# Side-chain swaps in a minibinder against an Aedini glycolipid transfer protein domain

This site poses a mixed chemical problem. Aromatic and aliphatic side chains form a greasy patch beside a cluster of lysines, arginines and glutamates, so a binder has to cover nonpolar surface without leaving nearby charges stranded. The target was a glycolipid transfer protein domain-containing protein from Aedini mosquitoes, and the binder was a 72-residue minibinder. All structures and binding outcomes here were computed, and none was measured.

Target sequence: MPEEKFDLQKVQSHFEQCPVGDDDIFIDPYLEAFRELNKFLSVMGTVFGFICNEIKEKVRILESLRQDQNHGTHFETVRKMMDYETSNGLVNKKGYISGCRTMQRLHRGLNFIYEFLKRLSELETADAKTSGICQAAYNDTLAEFHPWIIRKGALMAMYSLTTRDELLGKMCDDANATLKLLPEMLHTGRGVYDRTHTLYTNYGLHGLP

Starting binder: KELTKEEFLDEAEAQVKDSAKQFKKDNPNASPELKKSFIKAAVFLFKKDYPDYADDKVLIAKLEKYLKKLLQ

Folding the sequences together gives this model.
Amino acid sequence: MPEEKFDLQKVQSHFEQCPVGDDDIFIDPYLEAFRELNKFLSVMGTVFGFICNEIKEKVRILESLRQDQNHGTHFETVRKMMDYETSNGLVNKKGYISGCRTMQRLHRGLNFIYEFLKRLSELETADAKTSGICQAAYNDTLAEFHPWIIRKGALMAMYSLTTRDELLGKMCDDANATLKLLPEMLHTGRGVYDRTHTLYTNYGLHGLP
Amino acid sequence: KELTKEEFLDEAEAQVKDSAKQFKKDNPNASPELKKSFIKAAVFLFKKDYPDYADDKVLIAKLEKYLKKLLQ
Repeated sequence: MPEEKFDLQKVQSHFEQCPVGDDDIFIDPYLEAFRELNKFLSVMGTVFGFICNEIKEKVRILESLRQDQNHGTHFETVRKMMDYETSNGLVNKKGYISGCRTMQRLHRGLNFIYEFLKRLSELETADAKTSGICQAAYNDTLAEFHPWIIRKGALMAMYSLTTRDELLGKMCDDANATLKLLPEMLHTGRGVYDRTHTLYTNYGLHGLP
Repeated sequence: KELTKEEFLDEAEAQVKDSAKQFKKDNPNASPELKKSFIKAAVFLFKKDYPDYADDKVLIAKLEKYLKKLLQ
């Protein structure tokens, strides 16, 4: 049951609020952008069921860390989170679900969402099939991090995806409106992705389990 | 693939074991909702791979029970 429509302008606005200083990312607007992106995934039906719930779980974990009365201030930005968790030996601490490990999963999810939406926007005709480019985007970005059952199930479910314009019309009022809004949202989202990626590189945190 | 019900369960259980292990590693203390999503994805896959057993509610329930046990 759809509760709210996906709104590309909200995603754009949240991504615009993410950058802080020269190289850092506010976590609150990052999470709000993901909440909005997840509405798109849920509208596409059971095809993205596990991916949607995986994103929802990771958003909830980071929000819980952010709202902690004693430690929440450490999770205001990605740099603060990385400083706190690396300095205190928390990144891989047994019994603790680290923000660094959790956000890495969202970072991978953003790569998939970016690549899928970009390739969707590049399809030349309204009735072009979308399953192939979705499968390719998934395989290029997220599939390597999923268990075999999830990977195979997702790829099989993607055969049920509809045409370019039917999918684009689910995002906004119609497909043409969506095609006009996507380039700026993708550009701004890529900037957030690149900043986050650079932080993970600088802290040596890309290889988390 | 022509399998008996017992062979189906043996094959299904063998195939889910490693994926469940990776799921638990990737998602420590996973919520009931995420665990349910993993189980649904696994059942979806096996119904597509073994359509002769897709409507056998008893057999599917046995697979779901095994998956719930693995994810504890």

In the starting model, the binder's first helix lay against target Pro147, Trp148, Ile149 and Phe50. Its second helix ran from target Phe50 and Asn53 to Met156, and the connecting loop faced the charged cluster. Each mutant was made from the best design so far and compared with it.

## Q15R/F23W

Both swaps lay in the first helix, where binder Gln15 rested on target Trp148 and binder Phe23 on target Phe50. With Q15R/F23W in the sequence, predicted affinity was far lower. No reliable complex emerged, leaving no new contacts to inspect. Either larger side chain might have crowded the interface, but the pair could not show which.

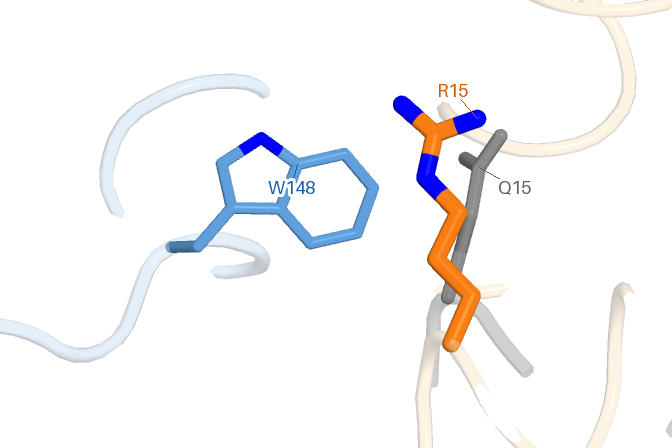
Q15R beside target Trp148, with the old side chain gray, the new one orange and target residues blue. The close-ups each come from a single predicted structure, whose polar contacts are dashed; some don't hold up in repeat predictions, and the text doesn't count them.

## A30K

Binder Ala30, in the loop, only grazed target Glu57. The prediction marked A30K as strongly affinity-reducing. The model could not place the binder with confidence. Lysine near glutamate might suggest a salt bridge, but the target also has Lys58 and Arg60 nearby, which may have disfavored another positive charge.

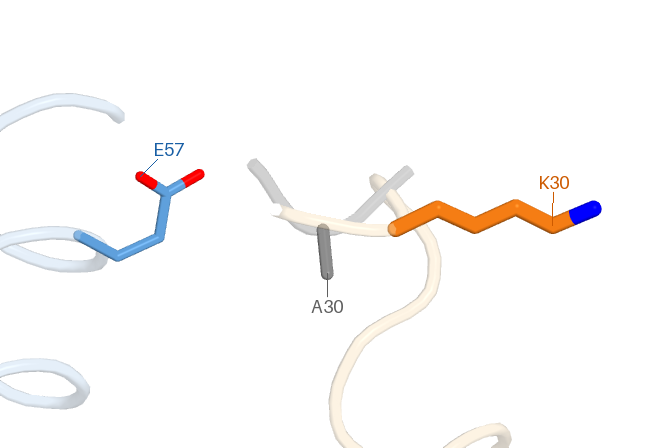
A30K beside target Glu57.

## F23W

This mutant changed only binder Phe23, the ring lying against target Phe50. It was predicted to be a far poorer binder than the best design so far. Its binding mode was unresolved, perhaps because tryptophan's double ring did not fit a space suited to phenylalanine. This swap alone could account for the Q15R/F23W result, leaving the effect of Q15R unknown.

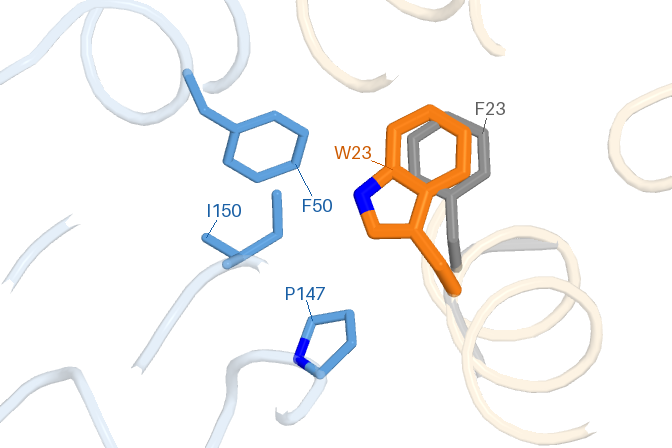
F23W laid onto the earlier design's pose, with target Phe50, Pro147 and Ile150.

## D26Y

Binder Asp26, at the end of the first helix, formed a salt bridge with target Arg105. Carrying D26Y, the binder was impaired in modelled binding. The tyrosine made a backbone hydrogen bond to Arg105 and lay against target Phe145 and Pro209. Binder Asn29 reached target Ile97, but binder Phe44 left target Met156 and Ala157. Accommodating the ring may have shifted the binder, costing contacts elsewhere.

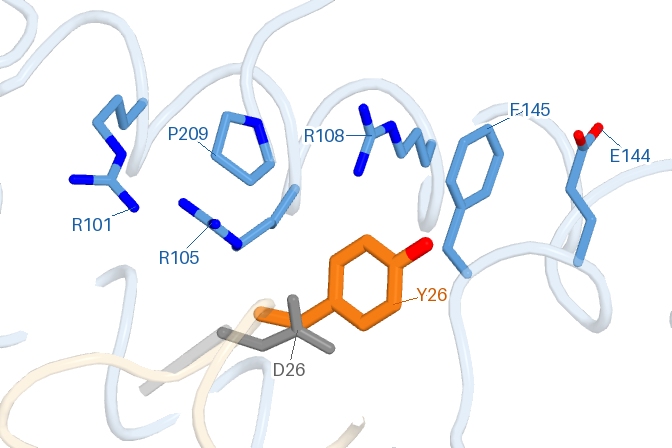
D26Y among target Arg101, Arg105, Arg108, Glu144, Phe145 and Pro209.

## D49L

Binder Asp49, in the second helix, brushed target Lys152 and Met156. Once D49L was in the sequence, predicted affinity was far higher, and this mutant became the best design so far. The leucine made only glancing contact with Met156, so direct contacts did not explain the gain. Removing a carboxylate from the edge of a nonpolar patch may have lowered the cost of shedding water, and leucine also favors helices more than aspartate does.

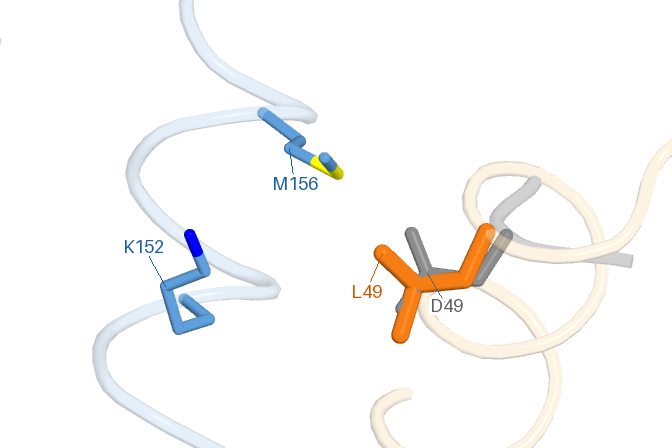
D49L beside target Lys152 and Met156.

## Q15L/F38P

In the D49L design, binder Gln15 touched target Trp148, while binder Phe38, in the second helix, sat against target Phe50 and Ile150. The pair was computed to be strongly affinity-reducing. No dependable arrangement of the two chains was found. Proline was the likelier culprit, since it removes the aromatic ring and interrupts helical hydrogen bonding, though neither swap was tested alone.

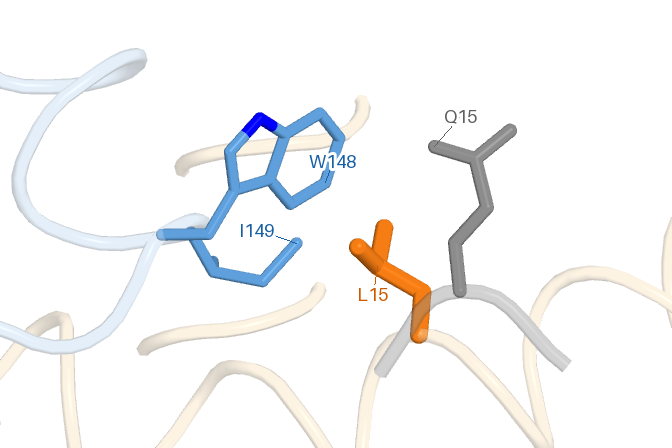
Q15L laid onto the earlier design's pose, with target Trp148 and Ile149.

## D26Y with Leu49

Binder Asp26 still paired with target Arg105 in the D49L design. The tyrosine mutant was expected to be a poorer binder than that design. It again made the backbone hydrogen bond to Arg105 and met target Phe145 and Pro209. Binder Ala42 gained target Ile149, while binder Phe44 and Leu45 both lost target Met156. As before, the ring seemed to find its contacts at the second helix's expense.

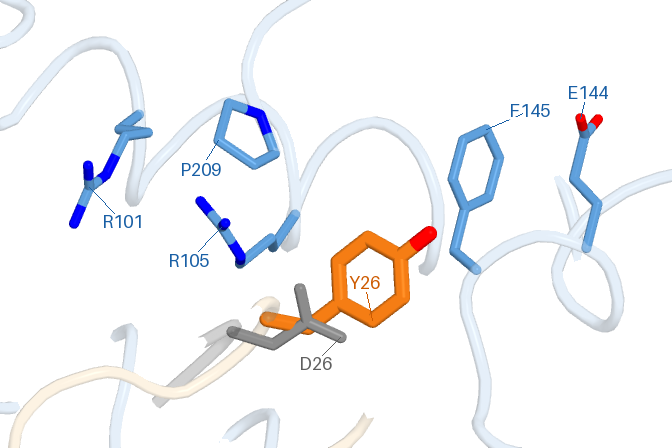
D26Y among target Arg101, Arg105, Glu144, Phe145 and Pro209.

## N27D/F38E

Binder Asn27, in the loop, hydrogen-bonded to target Lys58, and binder Phe38 covered target Phe50 and Ile150. Carrying N27D/F38E, the binder was severely impaired in predicted binding. Its position on the target became uncertain. Aspartate could in principle pair with Lys58, whereas glutamate would bring a charge into a greasy contact and close to target Glu54. F38E was therefore the more plausible cause, although it was not isolated.

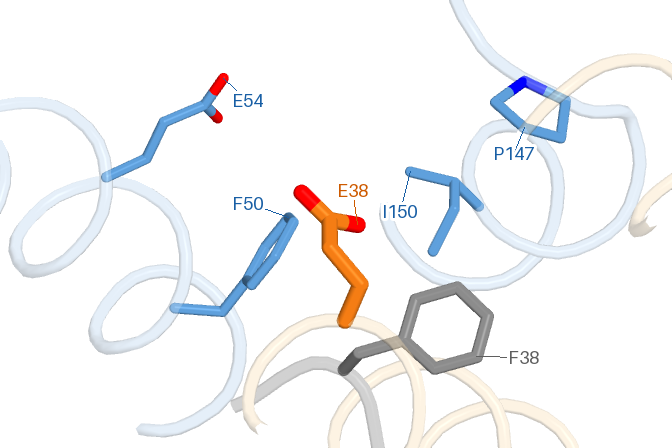
F38E among target Phe50, Glu54, Pro147 and Ile150.

## D26S/L45D

Binder Asp26 held the salt bridge to target Arg105, and binder Leu45, in the second helix, nestled among target Trp148, Ile149, Lys152, Gly153 and Met156. With both swaps present, computed affinity fell sharply. The model offered no trustworthy complex. Burying aspartate in that largely nonpolar hollow would probably be costly, but serine also removed the charge pair, and the two effects could not be separated.

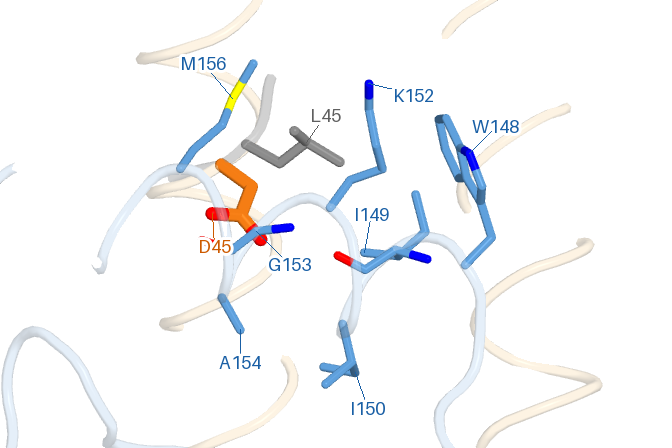
L45D laid onto the earlier design's pose, with target Trp148, Ile149, Ile150, Lys152, Gly153, Ala154 and Met156.

## D18E/K25E

In the first helix, binder Asp18 had no lasting target contact, and binder Lys25 hydrogen-bonded to target Arg101 through its backbone. The prediction classed the pair as about affinity-neutral, and it was not kept. Glu18 remained unengaged and Glu25 preserved the bond. A backbone interaction needs no particular side chain, which probably explains why even a charge reversal was tolerated.

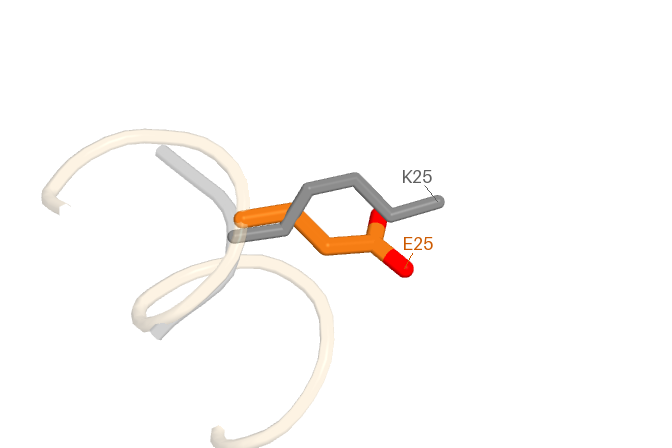
K25E, with no target residue close enough to be drawn.

## K25V

This swap altered binder Lys25 alone, whose link to target Arg101 ran through the backbone. The mutant was predicted to be on par with the best design so far, which stayed in place. Valine kept the hydrogen bond, although binder Leu45 slipped off target Met156. With lysine, glutamate and valine faring alike, this side chain appeared to contribute little.

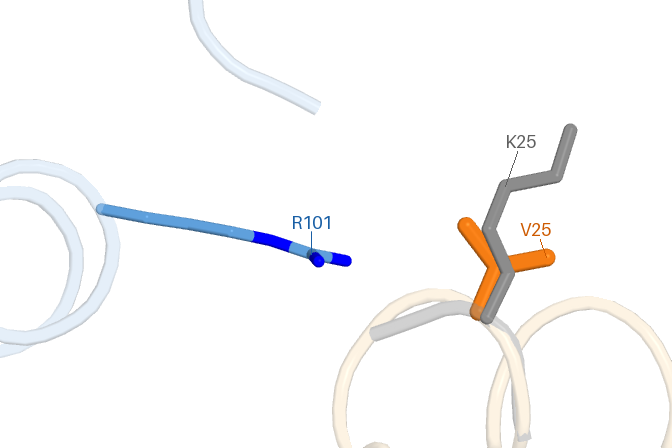
K25V beside target Arg101.

## L45F/K48H

Binder Leu45 filled the hollow between target Trp148 and Met156, and binder Lys48, a helical turn later, leaned on Met156. Carrying L45F/K48H, the binder was heavily impaired in modelled binding. Both new side chains touched the same target residues as the old ones, while binder Asp26 lost its salt bridge to target Arg105. The contacts did not clearly explain so large a drop. One or both rigid rings may have fitted less comfortably than the flexible chains they replaced.

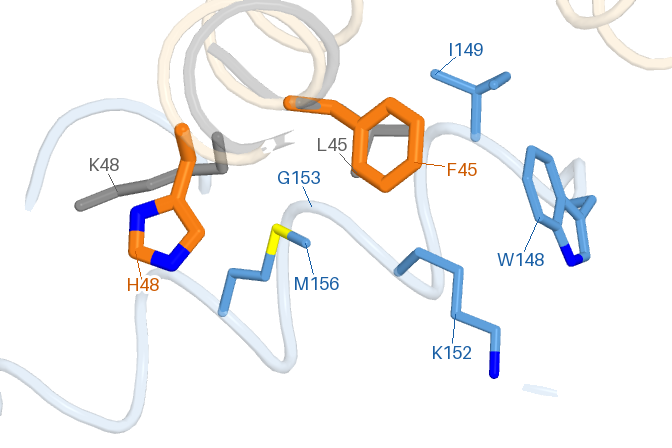
L45F/K48H against target Trp148, Ile149, Lys152, Gly153 and Met156.

## N29Y/A41T

Binder Asn29, in the loop, skimmed target Glu57 and Ile97, and binder Ala41, in the second helix, scarcely reached target Ile150. Once N29Y/A41T was in the sequence, predicted affinity was higher, and both swaps joined D49L in the best design so far.

Binder Tyr29 lay against target Gly95 and Ile97 and hydrogen-bonded to the Gly95 backbone. Binder Thr41 settled against target Ile150 and Gly153. Glycines leave room for a partner's side chain, so both swaps plausibly filled vacant space, though neither could be credited alone. The gain came even though binder Asp26 lost its salt bridge and binder Phe38 left target Phe50.

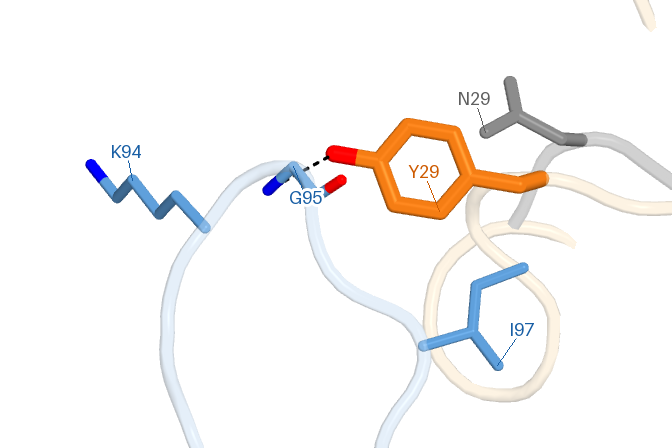
N29Y beside target Lys94, Gly95 and Ile97.

## D26Y with Tyr29, Thr41 and Leu49

Binder Asp26 now made backbone hydrogen bonds to target Arg101 and Arg105. Here D26Y was computed to be strongly affinity-reducing. The tyrosine kept only the bond to Arg105 and again met target Phe145 and Pro209.

Binder Lys25 gained target Pro209, and binder Phe38 gained target Phe50 and Pro147. However, binder Val16 left target Ile149, binder Ser19 lost its hydrogen bond to the target Trp148 backbone, and binder Ser37 left Phe50. With no salt bridge to lose, displacement by the bulky ring looked like the better explanation for tyrosine's recurring cost.

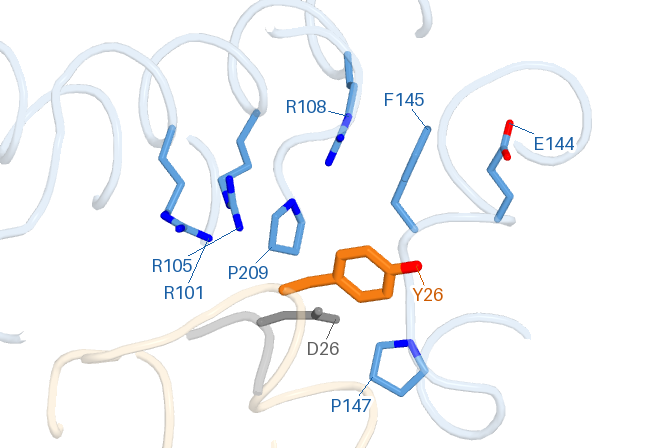
D26Y among target Arg101, Arg105, Arg108, Glu144, Phe145, Pro147 and Pro209.

## E13R

Binder Glu13, in the first helix, had no persistent contact with the target. The mutant was expected to bind about as well as the best design so far and was not retained. Arginine likewise stayed out of contact, so the reversed charge probably lay too far from the interface to matter.

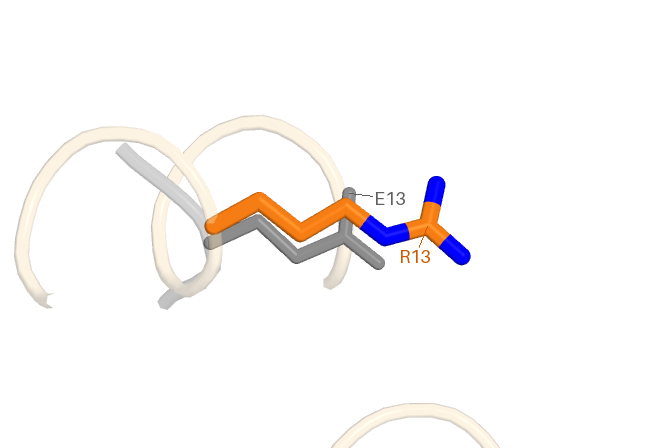
E13R, with no target residue close enough to be drawn.

## Q15H/D26Y

Binder Gln15 rested on target Trp148, and binder Asp26 made its backbone bonds to target Arg101 and Arg105. Carrying Q15H/D26Y, the binder was impaired in predicted binding. Histidine kept the Trp148 contact, while tyrosine lay against target Arg105, Phe145 and Pro209 without either hydrogen bond.

Binder Lys25 gained target Pro209 and binder Ala42 gained target Ile149, but binder Ser19 and Ser37 suffered the same losses as with D26Y alone. The drop was smaller this time, so histidine may have softened tyrosine's effect, although the contacts did not show how.

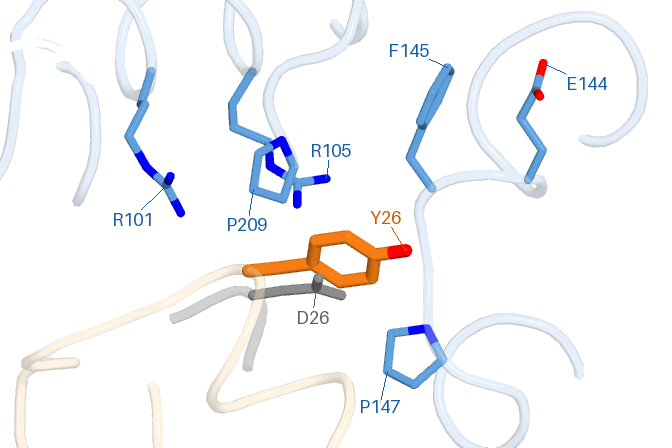
D26Y among target Arg101, Arg105, Glu144, Phe145, Pro147 and Pro209.

## The resulting design

The best design overall carried N29Y/A41T/D49L. It had a confidently modelled interface and was predicted to bind far better than the starting binder.

Final binder: KELTKEEFLDEAEAQVKDSAKQFKKDNPYASPELKKSFIKTAVFLFKKLYPDYADDKVLIAKLEKYLKKLLQ

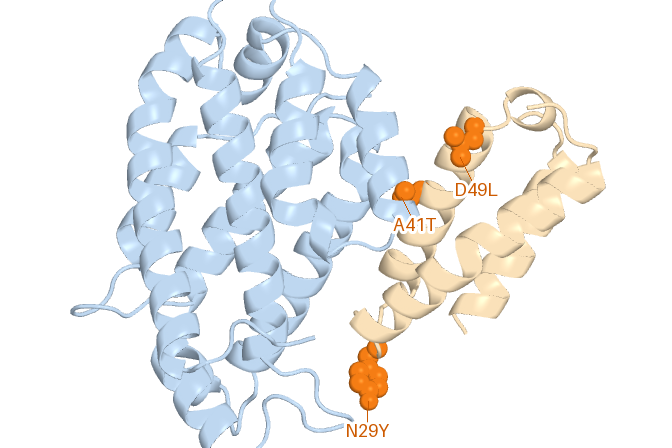
The whole final complex, with the target pale blue, the binder pale orange and the side chains that differ from the start as orange spheres.

## What this target wants from a binder

The predictions favored a closely fitted nonpolar core. Binder Phe23 and Leu34 covered target Phe50, binder Phe38 met target Ile150, and binder Val16, Phe44, Leu45 and Phe46 spread over the patch from target Ile149 to Ala157. Small polar side chains supplied hydrogen bonds around it: binder Ser19 to the target Trp148 and Ile149 backbone, binder Asn27 to target Lys58, binder Ser31 to target Glu57, and binder Ser37 to target Asn53.

The predicted gains came at binder positions that had made only faint contact. Leucine was favored over aspartate at 49, and tyrosine at 29 together with threonine at 41 added contacts beside target glycines. Binder positions 13, 18 and 25 tolerated the swaps tried.

The predictions argued against tryptophan at binder position 23, lysine at 30 and tyrosine at 26, where the compact aspartate was preferred even without its salt bridge. Less directly, because the swaps came in pairs, they also disfavored proline or glutamate at 38, aspartate at 45, and rings at both 45 and 48.